Biochemist: The target is DNA polymerase III subunit chi from an unclassified Ferrovum.

Target sequence: MTRIDFYTHIQDQNLLAQKLIEKAWQQKKTIWVRAANQAQAEAIDLGLWQLHLTSVIPHCLSDDPLAKEVPIVIDAKGLAPWHYDCLVNLHPEQFDYFARFERLLEIVSTDEQDKQFARLRFQHYRNRGFEIYTHNMSRK

Starting minibinder: MKVLQFKVYNSEGKLVALAFITKAGYIRTRPKEPLTEEDLKVIARQIKEEYGLNVEVTYDPETNELRARRLD

Here is the predicted structure of the unmutated complex.
């Protein structure tokens, strides 16, 4: 059953996403990133090229010709995922395919609208009986 | 899913990128500086010598992306 982790009070969602992706990849996991929009997806894609000093993290956007060939896919098109180890969510809308994943990582910024949407997603997961853990990052 | 990481050198022998290669022979990276046509020829030879792959190497200067695709 999917384990759900919320990381709240995040100032730089894209940077945290990149670090969570790196950690999961180092643990030999596949990663699907659900971005809120194309600009965010492109920023995360670019940031992953610059994150690690000694290796490259194999990744691409979901519409890239390489997308089925890499363990890390960043989606803003609303495609059905083809990796199911880890889901990193930055998109505000409720969705149901998270239940196919081993782990869901929710990243919630300090923005009030983002927090309001995240509360709705949290309630949706809780009402479906999922195990939810919350990490308040305001003291970092 | 198996991908390999390697170093990309230009025609002057300078390290210009870190890249990955998939089992299908696809390569994707963003070099630290623009590449020339001579650089692309040297990179294709490097890939052939190190991985035994015949590839078409392309570089998009607008996106600063180096890609390679297996020809066979």
């Amino acid at each position: 059953m999917t384990r759900i982790d919320f990381y709240t009070h995040i100032q730089d969602q894209n940077l945290l996403a990149q670090k969570l992706i790196e950690k999961a990849w180092q643990q030999k996991k596949t990663i699907w990133v659900r971005a809120a929009n194309q600009a965010q997806a492109e920023a995360i894609d670019l940031g992953l090229w610059q994150l690690h000093l000694t290796s490259v993290i194999p990744h691409c956007l979901s519409d890239d010709p390489l997308a089925k060939e890499v363990p890390i896919v960043i989606d803003a098109k609303g495609l059905a995922p083809w990796h199911y180890d880890c889901l990193v969510n930055l998109h505000p809308e409720q969705f149901d395919y998270f239940a196919r994943f081993e782990r869901l990582l929710e990243i919630v910024s300090t923005d009030e609208q983002d927090k309001q949407f995240a509360r709705l997603r949290f309630q949706h997961y809780r009402n479906r009986g999922f195990e939810i853990y919350t990490h308040n990052m305001s003291r970092k | 899913m198996k991908v390999l990481q390697f170093k990309v050198y230009n025609s002057e022998g300078k390290l210009v990128a870190l890249a990955f290669i998939t089992k299908a022979g696809y390569i994707r990276t963003r070099p630290k500086e623009p590449l020339t046509e001579e650089d692309l020829k040297v990179i294709a030879r490097q890939i052939k010598e190190e991985y035994g792959l015949n590839v078409e190497v392309t570089y998009d200067p607008e996106t600063n992306e180096l890609r390679a695709r297996r020809l066979d």

Structural biologist: All structures here are predicted, and every effect on binding is judged from the modelled interface rather than measured.

Biochemist: What does the first design, with T22E and R30L in the binder, do?

Structural biologist: It scores below the starting sequence, which remains our template, the best design so far. Neither settles into a reliable position on the target, so contacts cannot explain the difference.

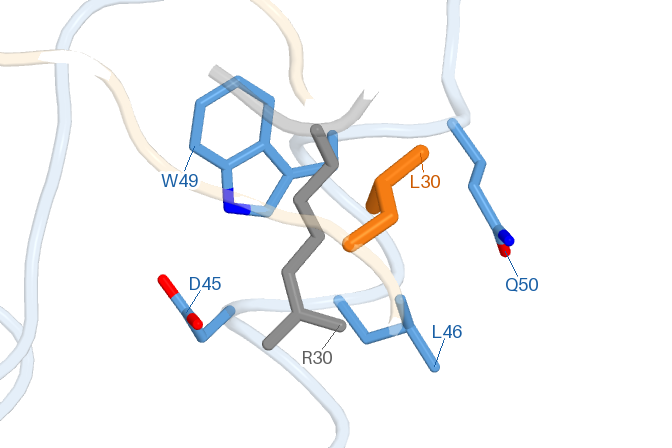
R30L near target Asp45, Leu46, Trp49 and Gln50, with the old side chain gray, the new one orange and target residues blue. Only one of the repeated predictions is pictured each time, with dashes for its possible hydrogen bonds; the text follows the consensus of the predictions, so the two can differ.

Biochemist: What about L18Y, in the second strand?

Structural biologist: Predicted affinity rises, making this the template. The binder now docks convincingly, with its Tyr18 against the target's Leu53, Thr54 and Ser55. A broad ring probably covers that loop better than leucine does.

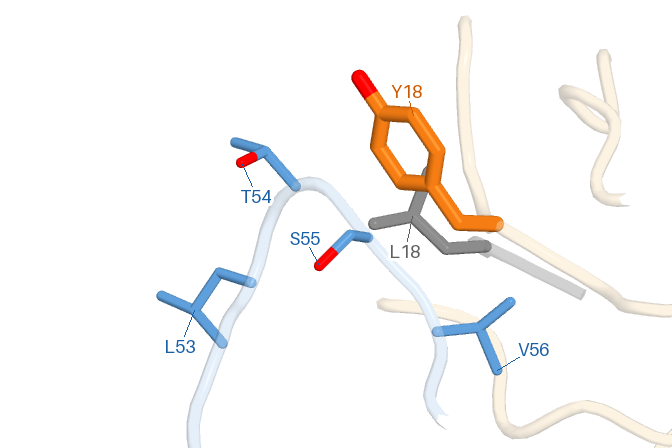
L18Y beside target Leu53, Thr54, Ser55 and Val56.

Biochemist: And Y18W together with F20M?

Structural biologist: That scores far below the template, and the docking becomes uncertain. Besides replacing the tyrosine, it removes binder Phe20, which nestles among target Trp49, Val56, Pro58, Leu66 and Val70. Flexible methionine may fill that hydrophobic patch poorly, or tryptophan may be too bulky.

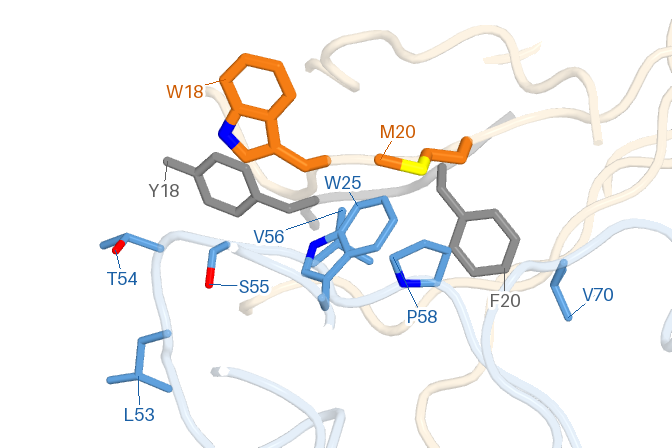
Y18W and F20M with target Leu53, Thr54, Val56, Pro58 and Val70.

Biochemist: How does V3E fare?

Structural biologist: It is expected to hurt badly. Binder Val3 rests on target Pro58, and with glutamate no dependable placement emerges. A charge probably suits this nonpolar contact poorly.

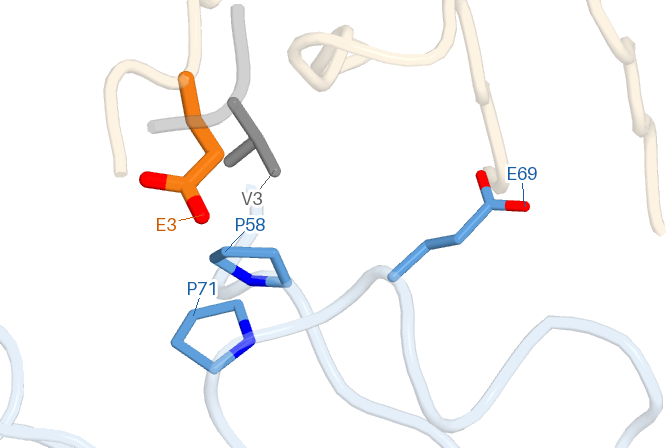
V3E near target Pro58, Glu69 and Pro71.

Biochemist: What does R30L do alone?

Structural biologist: Predicted affinity falls. The binder's Arg30 lies along target Leu46 and Trp49, whereas leucine leaves the docking in doubt. Being hydrophobic seems insufficient here; arginine's reach or charge may matter.

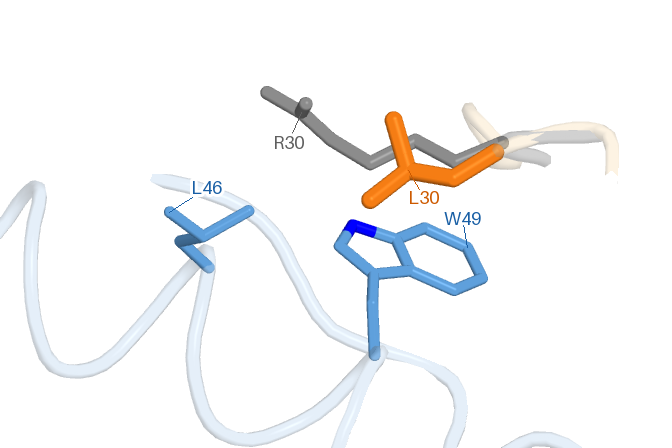
R30L laid onto the template's pose, beside target Leu46 and Trp49.

Biochemist: Suppose we combine V3Y and R30I?

Structural biologist: The design scores below the template and has no trustworthy binding position. It alters both the contact with target Pro58 and those with Leu46 and Trp49, so I cannot divide the blame.

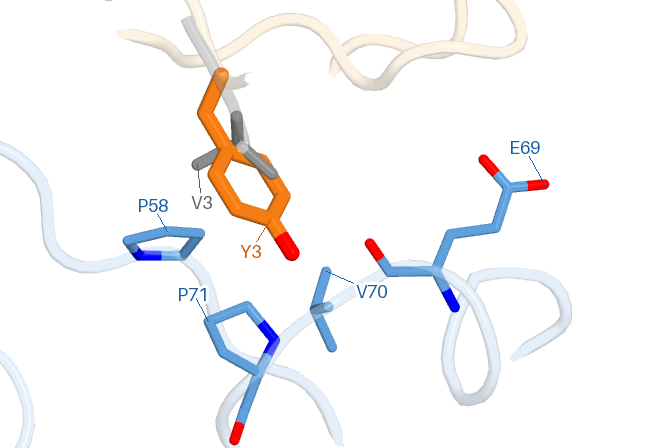
V3Y near target Pro58, Glu69, Val70 and Pro71.

Biochemist: What happens with R28Q, in the third strand?

Structural biologist: Predicted affinity falls steeply, and the model cannot place the binder with confidence. Its Arg28 forms a salt bridge with target Asp45, hydrogen bonds to the His59 backbone and touches Trp49, Cys60 and Leu66. Shorter, neutral glutamine probably cannot do all those jobs.

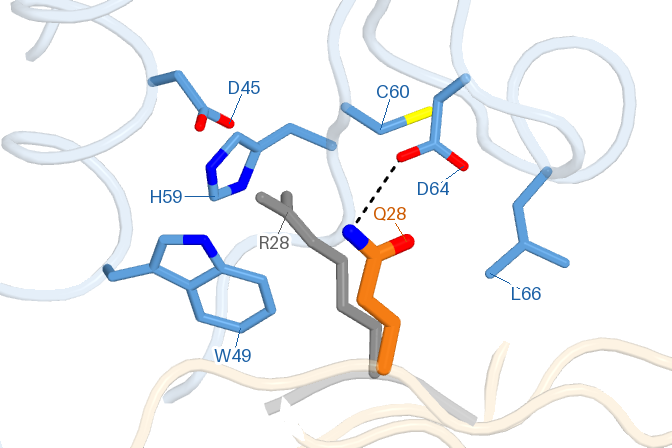
R28Q among target Asp45, Trp49, His59, Cys60, Asp64 and Leu66.

Biochemist: And F20L with Y26F?

Structural biologist: The pair is expected to hurt greatly, with no clear docking left. The binder loses its ring in the hydrophobic patch and the hydroxyl of Tyr26, a residue lying against target Leu66 and Glu69. I suspect the ring, but neither mutation appears alone.

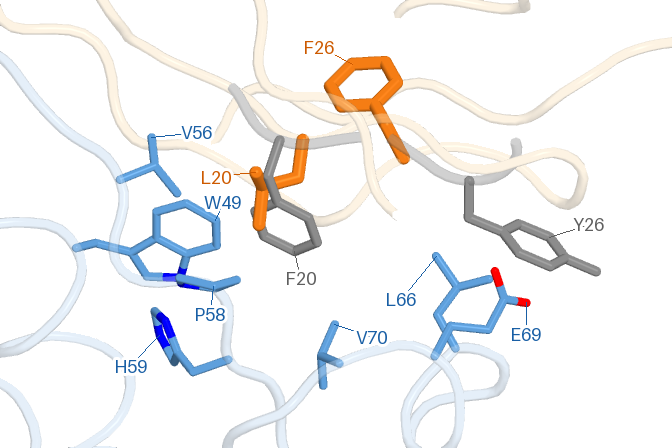
F20L and Y26F with target Trp49, Val56, Pro58, Leu66, Glu69 and Val70.

Biochemist: What do K32Y and E65D give?

Structural biologist: A design that scores far above the template and replaces it. In a binder loop, Lys32 only grazes target Leu53, while Tyr32 leans on it and hydrogen bonds to its backbone. Binder Glu65 sits near the like-charged target Asp45, and the shorter aspartate makes no steady contact, perhaps easing repulsion. Either could supply the gain.

Elsewhere, binder Tyr18 reaches target Val56, and binder Arg28 trades target Asp45 and His59 for a salt bridge with Asp64.

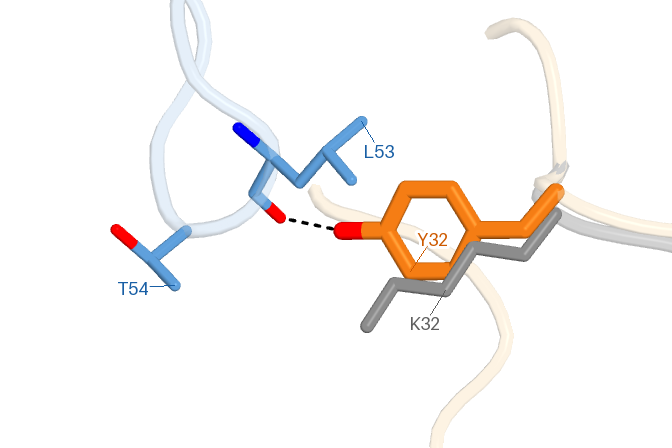
K32Y beside target Leu53 and Thr54.

Biochemist: How about Y26R?

Structural biologist: It is expected to help, and we carry it forward. Like the tyrosine, binder Arg26 lies against target Leu66 and Glu69, but it adds a salt bridge to Glu69. Its long stem and charged tip seem to suit this mixed surface.

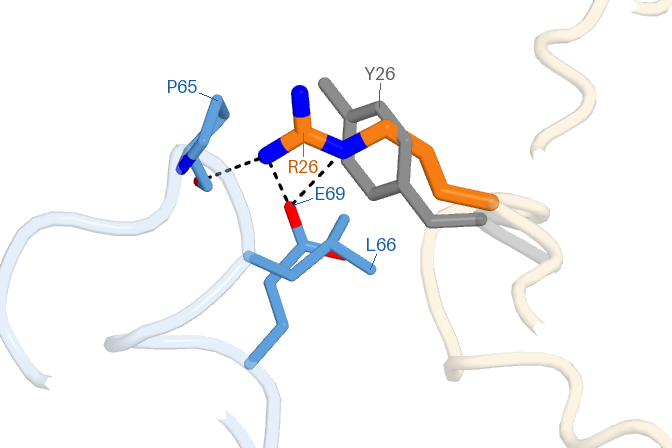
Y26R with target Pro65, Leu66 and Glu69.

Biochemist: What about A19F plus R67T?

Structural biologist: Predicted affinity falls sharply, and the docking turns unreliable. Binder Ala19 just brushes target Val56, and phenylalanine there might crowd the fold or the interface. Threonine also cannot replace the salt bridge from binder Arg67 to target Asp64. Either could be responsible.

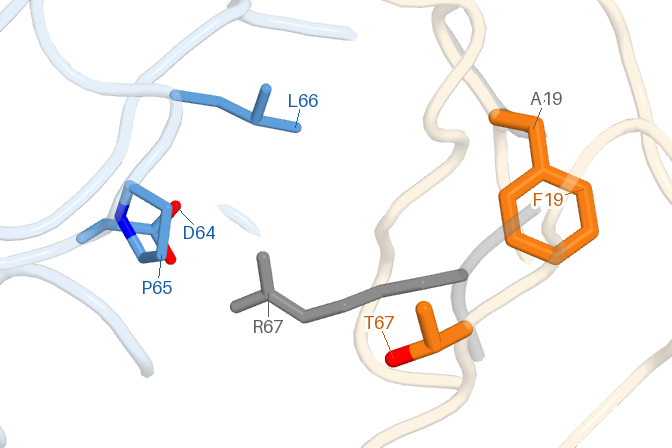
The A19F and R67T design, with target Asp64, Pro65 and Leu66.

Biochemist: And T29A?

Structural biologist: It scores above the template and takes its place. The contacts don't explain why: both side chains only skim target Trp49, and binder Arg30 even loses a salt bridge with target Asp45.

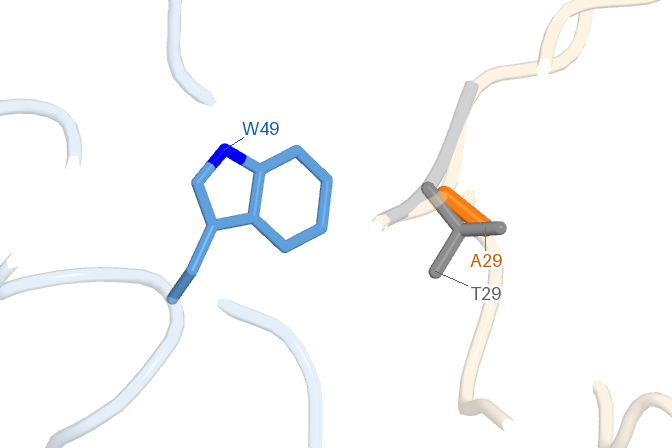
T29A near target Trp49.

Biochemist: What does Q5T do in the first strand?

Structural biologist: Predicted affinity holds steady, so the template stays. Binder Gln5 touches target Val56 and hydrogen bonds to its backbone. Threonine keeps only the touch, suggesting that the bond is dispensable.

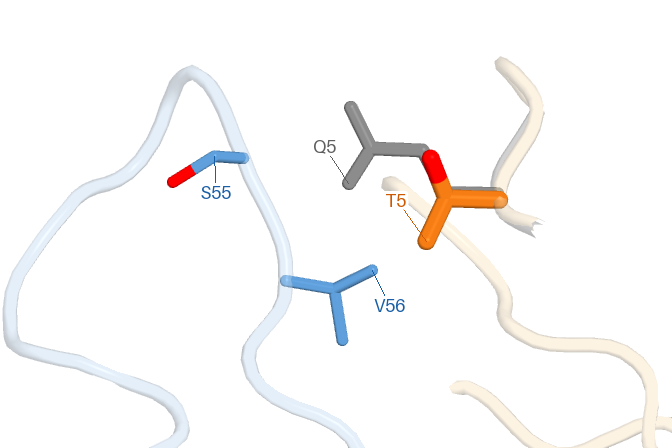
Q5T beside target Ser55 and Val56.

Biochemist: And E12K with A24S, both in loops?

Structural biologist: They score about level with the template and aren't kept. Binder position 12 has no lasting target contact with either charge. Binder Ser24 hydrogen bonds to target Glu69, which alanine merely grazes, but the pair shows no net benefit.

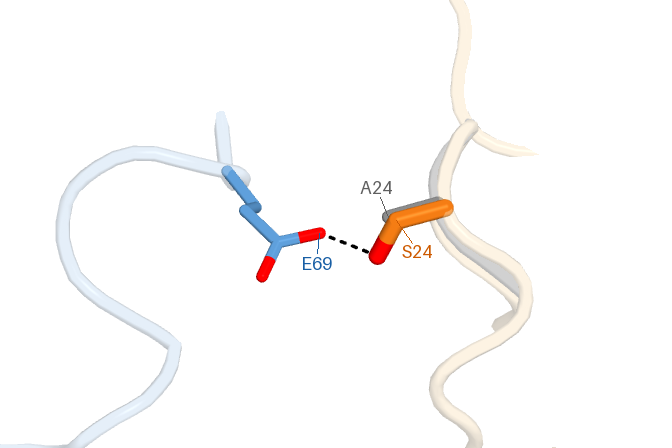
A24S beside target Glu69.

Biochemist: How does Y18F compare?

Structural biologist: It is expected to make little difference, so we keep tyrosine. Both rings cover target Leu53, Thr54, Ser55 and Val56, which suggests that the ring matters more than the hydroxyl.

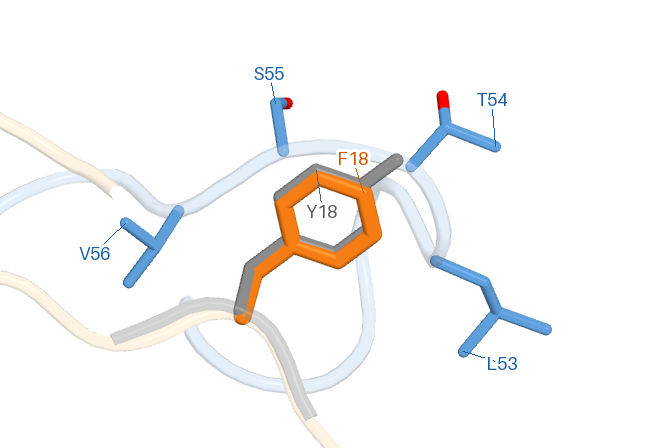
Y18F against target Leu53, Thr54, Ser55 and Val56.

Biochemist: What about T22S and R30Y?

Structural biologist: That design scores far below the template. Yet binder Ser22 keeps threonine's hydrogen bond to target Glu69, and binder Tyr30 still meets target Leu46 and Trp49. Binder Met1 loses touch with target His83, but the contacts hardly explain so large a drop.

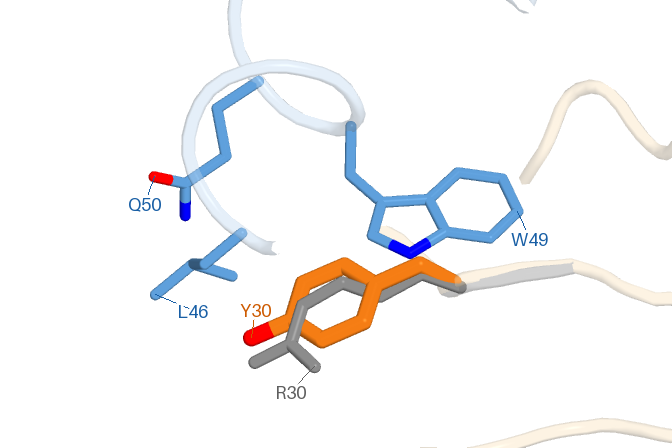
R30Y with target Leu46, Trp49 and Gln50.

Biochemist: Suppose we restore two starting residues, with Y18L and R26Y?

Structural biologist: Predicted affinity falls. Binder Leu18 holds target Thr54 and Ser55 but misses Leu53 and Val56. Binder Tyr26 retains target Leu66, without arginine's Glu69 salt bridge or its hydrogen bond to the Pro65 backbone. Binder Thr22 also loses its bond to target Glu69, and binder Arg28 returns from target Asp64 to Asp45 and His59. The drop fits the earlier gains from each forward mutation.

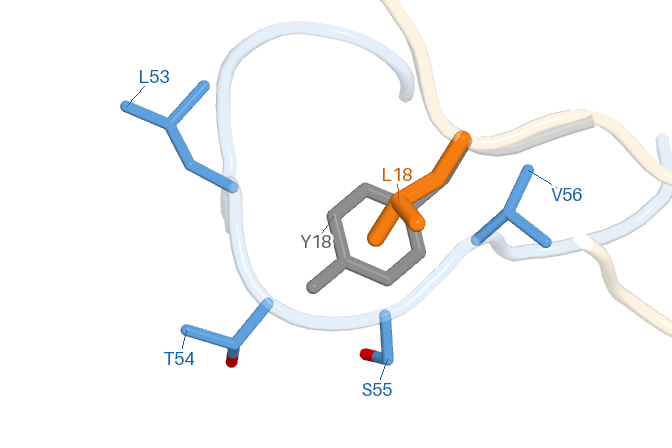
Y18L beside target Leu53, Thr54, Ser55 and Val56.

Biochemist: And T22E by itself?

Structural biologist: It is expected to hurt severely. Where binder Thr22 hydrogen bonds to target Glu69, glutamate brings two negative charges together, and binder Arg26 loses its salt bridge to that same residue. Repulsion is the likely cause.

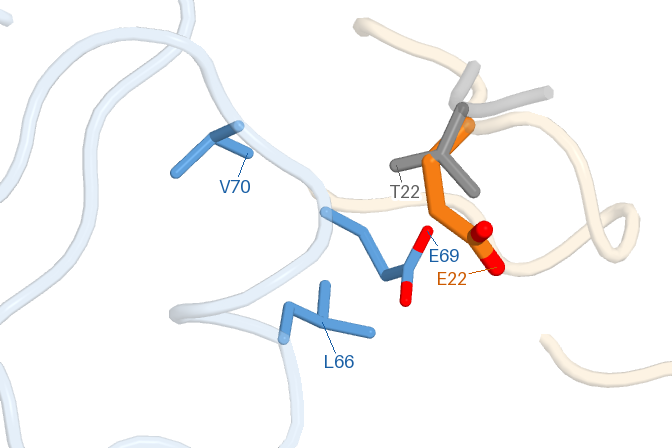
T22E near target Leu66, Glu69 and Val70.

Biochemist: What does A24S do when paired with I27V?

Structural biologist: The design scores above the template and becomes the new one. Binder Ser24 again hydrogen bonds to target Glu69, while position 27 has no steady target contact before or after. Binder Arg28 moves from target Asp64 to Asp45 and the His59 backbone, and binder Tyr18 slips off target Val56. Since A24S with E12K is neutral, valine may contribute indirectly, but neither mutation is isolated.

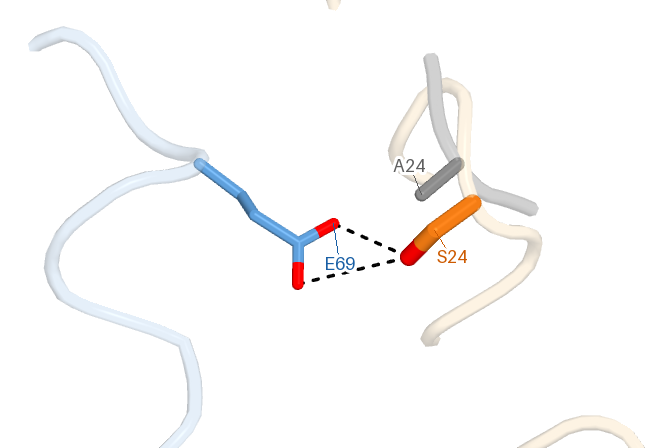
A24S, from the design that also carries I27V, beside target Glu69.

Biochemist: Which design is best overall?

Structural biologist: That last one, carrying L18Y, A24S, Y26R, I27V, T29A, K32Y and E65D. It scores far above the start, and its interface is confidently predicted.

Final sequence: MKVLQFKVYNSEGKLVAYAFITKSGRVRARPYEPLTEEDLKVIARQIKEEYGLNVEVTYDPETNDLRARRLD

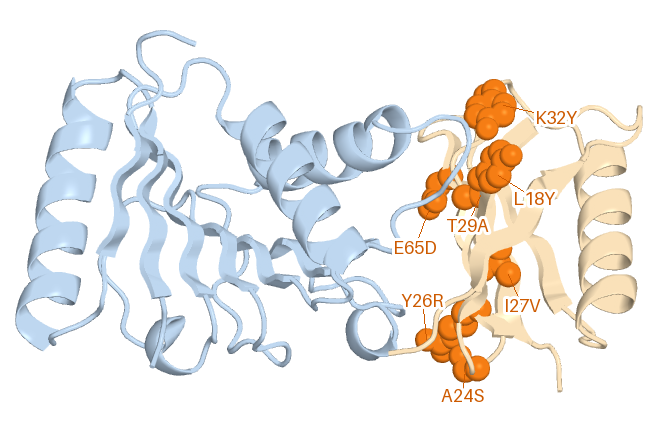
The final complex, with the target pale blue, the binder pale orange and side chains that differ from the start as orange spheres.

Biochemist: So what does this target want from a binder?

Structural biologist: The predictions favor nonpolar contact bordered by positive charges and hydrogen bond donors. Binder Phe20 fills the patch around target Trp49, Val56 and Pro58, with binder Val3 and Met1 alongside. Aromatic rings suit the target's loop from Leu53 to Ser55: tyrosine or phenylalanine at binder position 18, and probably tyrosine at 32.

Binder Arg26, Arg28 and Arg67 pair with target Glu69, Asp45 and Asp64 respectively, while binder Arg30 lies along target Leu46 and Trp49. Small hydroxyl side chains at binder positions 22 and 24 also bond to target Glu69.

The predictions argue against glutamate at binder positions 3 and 22, leucine at 18, and giving up Arg28 or Arg30. Replacing Phe20 or Arg67 also looks risky, though that evidence comes only from paired mutations.